Minibinder design against a Flavobacteriales DUF4269 domain-containing protein

Target, the DUF4269 domain-containing protein: MENIDFTAIAYLEKGNALQQKTFRIISEYNILQKLEGYDPLVVGTIPINIDVENSDVDIILQTNNVEKLQDIILLHFQQFDDFSVTVNEKESERILVSNFTIDNLPFEIYASSIPTNNQNGYLHMLKEYEILQHLGEDFRKKIIHLKENGYKTEPAFCKLLNIEGNPYIELLDYEFD

Starting minibinder: MENLSLREAFDLMRENGTPKEEQYDFIISYFRARGVLDPTKEQLREYFTEPEIDDFWEFQYKFYGNFP

Every interface here is a predicted structure, and every change in binding is computed from such predictions, not measured.

1. Q: The starting design is the first reference. Its D54, in helix 4, rests against target P155. What does D54Y do?
A: Predicted binding is stronger, and this mutant becomes the reference. Y54 reaches target P167 as well as P155, and the gain probably reflects how well an aromatic ring packs against prolines. Elsewhere, binder D38 gains a hydrogen bond to target N166, while binder D55 loses its salt bridge to target K152.

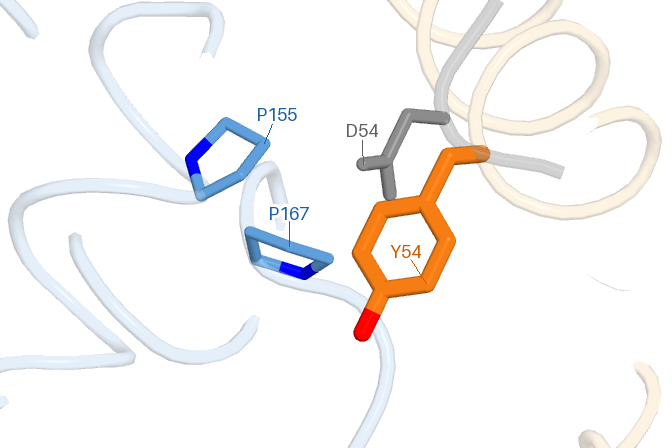
D54Y, with the old side chain in gray, the new one in orange, and target P155 and P167 in blue. These views use one predicted model apiece and draw its polar contacts as dashes; the discussion ignores those that don't recur across predictions.

2. Q: Binder P68, at the end of the terminal loop, has no stable contact with the target. How does P68R fare?
A: Predicted binding is essentially unchanged, so the reference stays. R68 finds no lasting partner either, which may be why the swap matters so little.

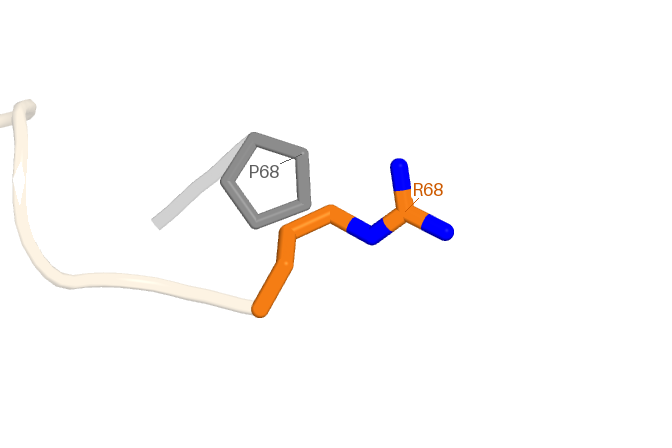
P68R, with the old binder laid onto the new pose and no target residue near enough to draw.

3. Q: In helix 4, binder W57 lies against target G165, N166, P167 and Y168. What follows from W57D?
A: Predicted binding is far weaker, and the swap is dropped. The mutant cannot be placed reliably on the target. A small, charged aspartate presumably cannot replace the broad packing surface of tryptophan.

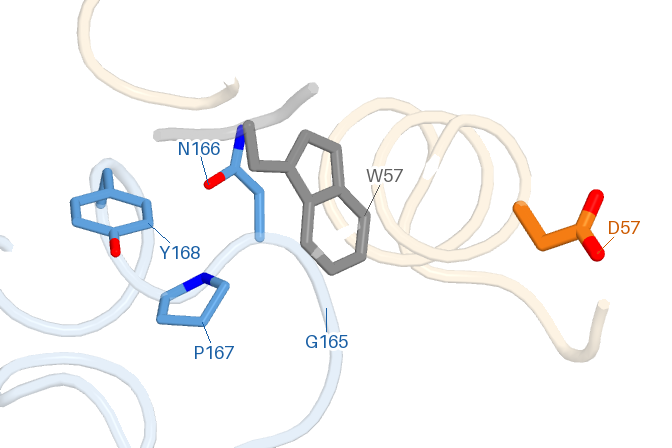
W57D laid onto the earlier pose, beside target G165, N166, P167 and Y168.

4. Q: Binder W57 covers target G165 to Y168, while binder loop residue N66 touches target Q119 and hydrogen-bonds to Y110 and the N120 backbone. What about W57R+N66V?
A: The pair makes predicted binding much weaker and is not kept. No dependable pose emerges. Losing the tryptophan ring is a likely cause, but valine also lacks asparagine's hydrogen-bonding amide, and the effects cannot be separated.

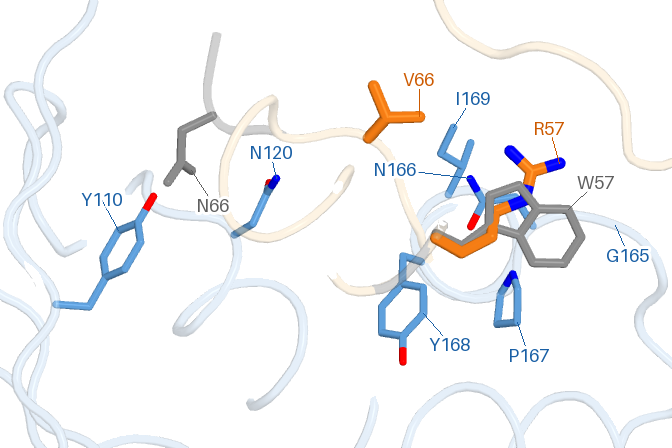
W57R+N66V laid onto the earlier pose, with target Y110, N120 and G165 to I169.

5. Q: Binder Y64, in helix 4, leans on target K90 and E91. What happens with Y64F?
A: Predicted binding weakens, and the reference keeps its tyrosine. F64 touches the same residues, so the hydroxyl seems to contribute something the contacts do not reveal.

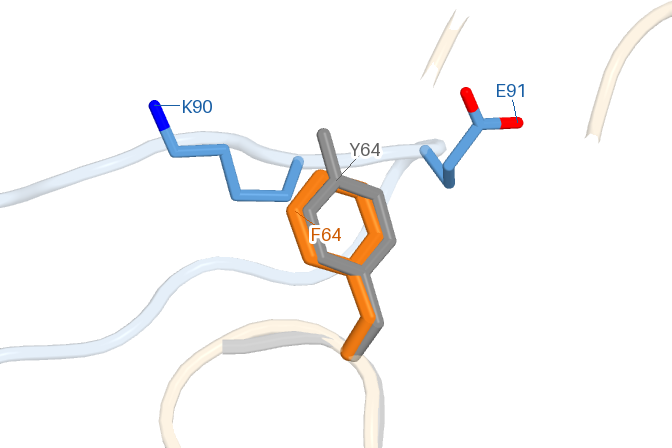
Y64F beside target K90 and E91.

6. Q: W57I puts a branched hydrophobic side chain where the binder's tryptophan meets target G165 to Y168. What is the result?
A: The mutant is far weaker in predicted binding and is set aside. Its placement is uncertain. Hydrophobicity alone appears insufficient here, and the ring's size and flatness may matter.

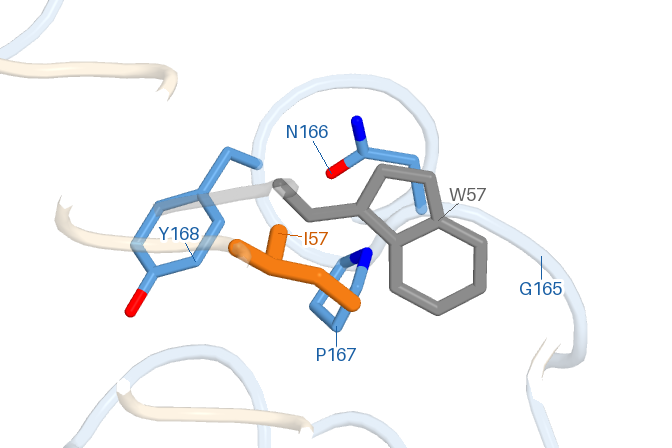
W57I with target G165, N166, P167 and Y168.

7. Q: Binder Y54 sits against target P155 and P167, and the backbone of binder G65, in the terminal loop, hydrogen-bonds to target N120. How does Y54N+G65Q compare?
A: Predicted binding is weaker, and neither swap is kept. Q65 still bonds to target N120, but N54 retains only P155, and binder D38 loses target N166 and I169. Reduced proline packing would fit mutant 1, though neither swap is tested alone.

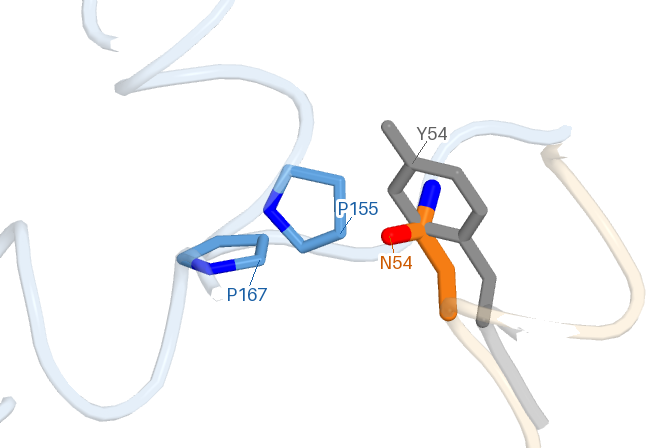
Y54N beside target P155 and P167.

8. Q: Binder Y61, in helix 4, contacts target N120, H124 and Y168, while binder P68 has no steady partner. What does Y61S+P68R do?
A: It gives stronger predicted binding, and both swaps enter the reference. S61 touches only target Y168, and R68 remains free. Because P68R alone was neutral, Y61S probably supplies the gain. The tyrosine may have crowded this spot, although the contacts do not establish that.

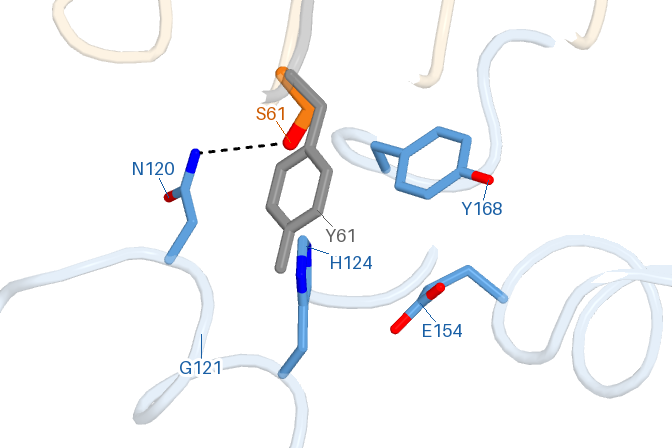
Y61S among target N120, G121, H124, E154 and Y168.

9. Q: Binder D25, in helix 2, lies against target K90 and forms a salt bridge with it. What comes of D25N?
A: Predicted binding holds about level, and the reference retains D25. N25 stays against the lysine without the salt bridge, suggesting that this charge pair adds little.

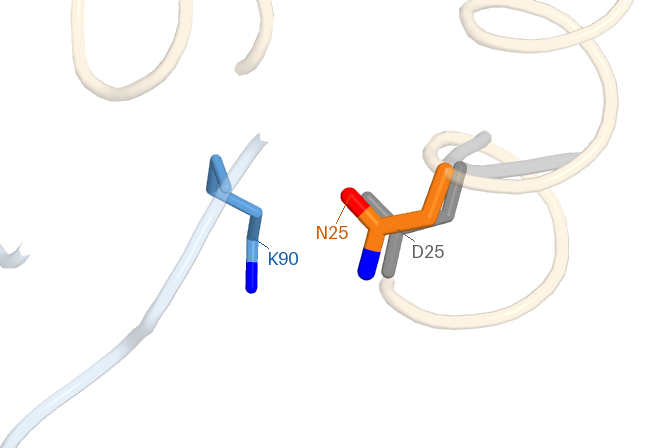
D25N next to target K90.

10. Q: Binder Y64 contacts target K90 and E91, and binder N66 now only grazes target I114. What is the effect of Y64D+N66Y?
A: Much weaker predicted binding rules the pair out. The binder shifts: Y66 takes over target K90 and E91, while D64 moves to target Y110, I114, Q119 and N120. Binder K62 loses its salt bridge to target E108. The K90 and E91 patch may attract an aromatic ring even at the cost of other contacts.

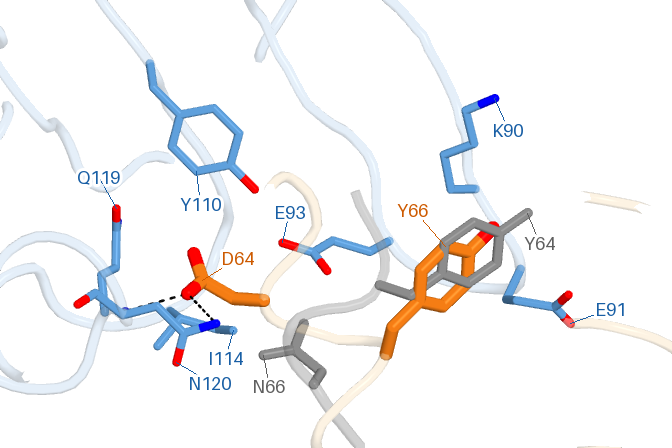
Y64D+N66Y, with the old binder laid onto the new pose, near target K90, E91, Y110, I114 and N120.

11. Q: Binder E21, in helix 2, makes no persistent target contact in the current reference. How does E21D turn out?
A: Predicted binding is stronger, making this mutant the reference. D21 keeps the charge on a shorter side chain and likewise has no steady partner, so the contacts leave the gain unexplained.

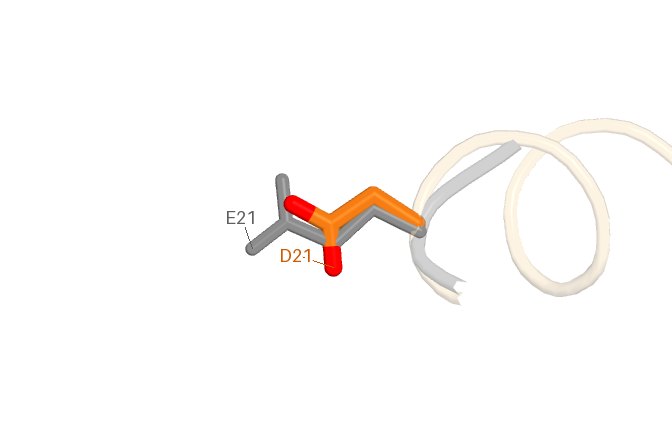
E21D, with no target residue close enough to draw.

12. Q: Binder R32, in helix 2, brushes target E91, and binder Y54 covers target P155 and P167. What does R32E+Y54D bring?
A: Predicted binding becomes far weaker, and the reference stands. E32 has no stable contact, D54 merely skims target P155 and Y168, and binder N66 loses its hydrogen bond to target Y110. Undoing mutant 1 probably costs proline packing, and an acid near target E91 could add to the loss.

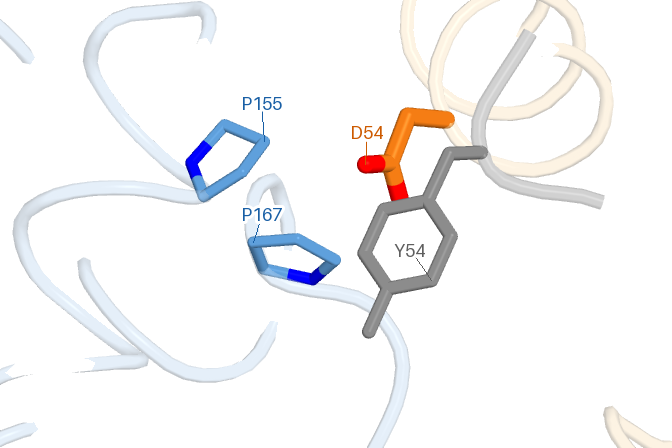
Y54D with target P155 and P167.

13. Q: Binder Y64 still rests on target K90 and E91. What does Y64F do now that the reference has acquired Y61S+P68R and E21D?
A: Here predicted binding is much weaker, and Y64 stays. F64 keeps the same neighbours, but binder N66 loses its bond to target Y110 and binder F67 leaves target E93. New bonds from binder S61 to target N120 evidently do not compensate. The hydroxyl may help indirectly, perhaps by positioning the adjoining loop.

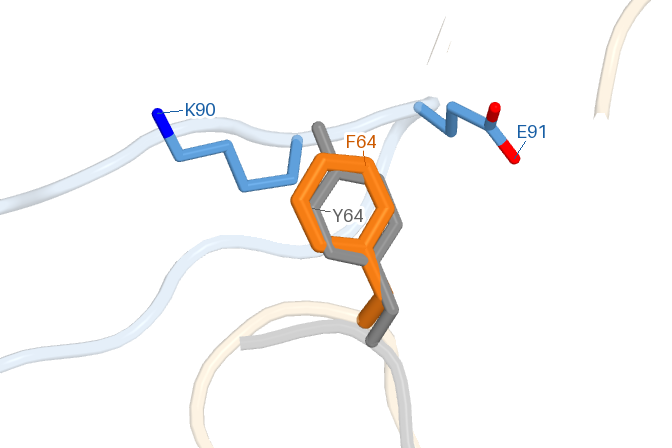
Y64F against target K90 and E91.

14. Q: Binder F63, in helix 4, nestles against target N88, K90 and I95. How does F63R fare?
A: With far weaker predicted binding, it is discarded. R63 hydrogen-bonds to target N88 but leaves K90 and I95, and binder Y64 comes away from target K90 and E91. A positive charge probably suits this spot poorly, between a lysine and a nonpolar isoleucine.

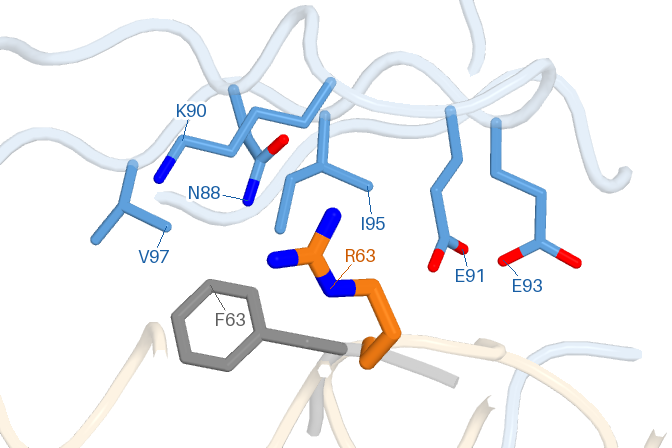
F63R among target N88, K90, E91, E93, I95 and V97.

15. Q: Binder F59, also in helix 4, makes only glancing contact with target K90. What happens with F59Q?
A: Predicted binding is much weaker, so F59 remains. Q59 has no steady target contact, and binder N66 loses its links to target Y110, Q119 and the N120 backbone. The phenylalanine may support the binder's own structure and so hold other residues in place.

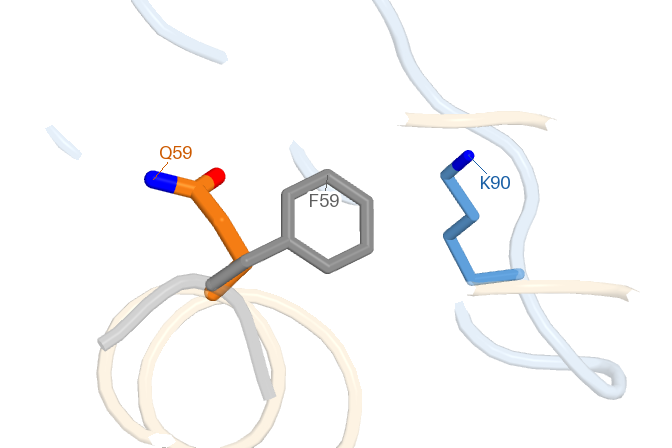
F59Q near target K90.

16. Q: Binder D25 pairs with target K90, and binder F63 meets target N88, K90 and I95. What results from D25I+F63L?
A: The mutant shows far weaker predicted binding and is not carried forward. I25 only brushes target K90, L63 sits loosely by target E91, I95 and Y110, and binder Y64 loses target K90. Since D25N was tolerated, losing the aromatic ring is a plausible cause, but isoleucine may carry its own cost.

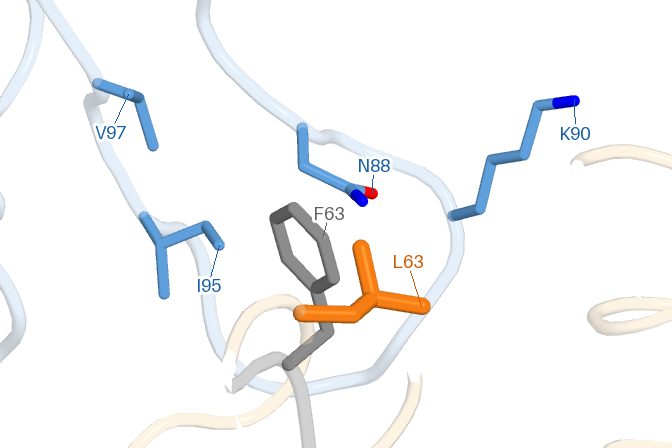
F63L with target N88, K90, I95 and V97.

17. Q: W57Q places a neutral amide where the binder's tryptophan spans target G165 to Y168. How does it compare?
A: Predicted binding is far weaker, leaving the reference unchanged. No trustworthy pose is found. Like aspartate, arginine and isoleucine, glutamine lacks the large aromatic face this surface appears to need.

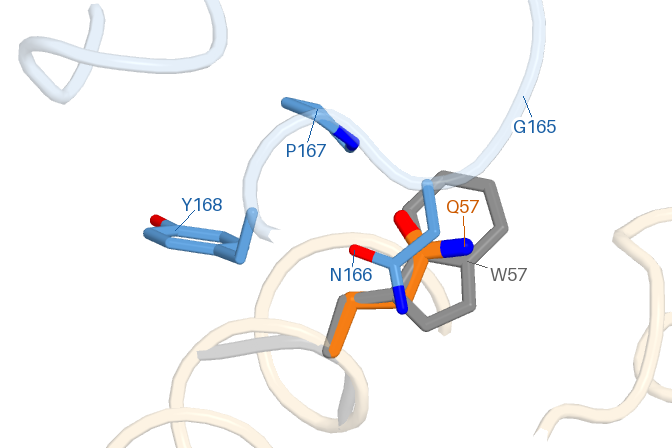
W57Q laid onto the earlier pose, with target G165, N166, P167 and Y168.

The best design is mutant 11, which carries E21D+D54Y+Y61S+P68R and has far stronger predicted binding than the start, with a confidently modelled interface.

Its sequence: MENLSLREAFDLMRENGTPKDEQYDFIISYFRARGVLDPTKEQLREYFTEPEIYDFWEFQSKFYGNFR

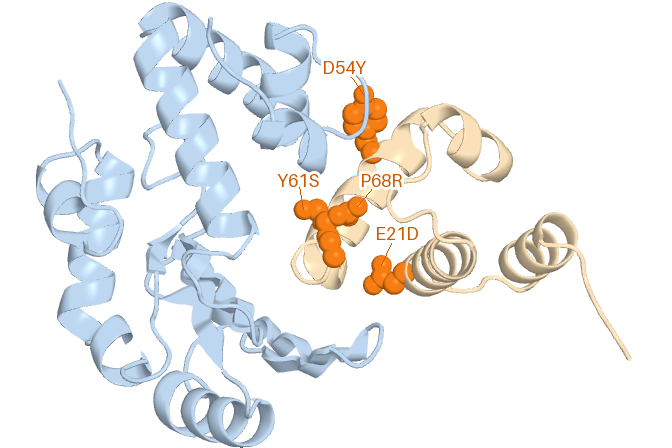
The final complex, with the target in pale blue, the binder in pale orange and the side chains of E21D+D54Y+Y61S+P68R as orange spheres.

The predictions favor an interface carried by aromatic side chains on binder helix 4: tryptophan at 57 across target G165 to Y168, tyrosine at 54 on target P155 and P167, phenylalanine at 63 against target N88, K90 and I95, and tyrosine at 64 on target K90 and E91. They also favor keeping binder F59 despite its slight contact, a small serine at 61 and, for unclear reasons, aspartate at 21.

Around this core, binder E58 and K62 form salt bridges with target K152 and E108 respectively, and the binder's G65 to F67 loop engages target E93, I95, Y110 and N120, though none of these positions is tested alone. The charge at binder position 25 and the choice of proline or arginine at 68 seem to matter little. The models argue against replacing W57, putting charged or smaller side chains at binder positions 54, 63 or 64, and removing even the hydroxyl of Y64.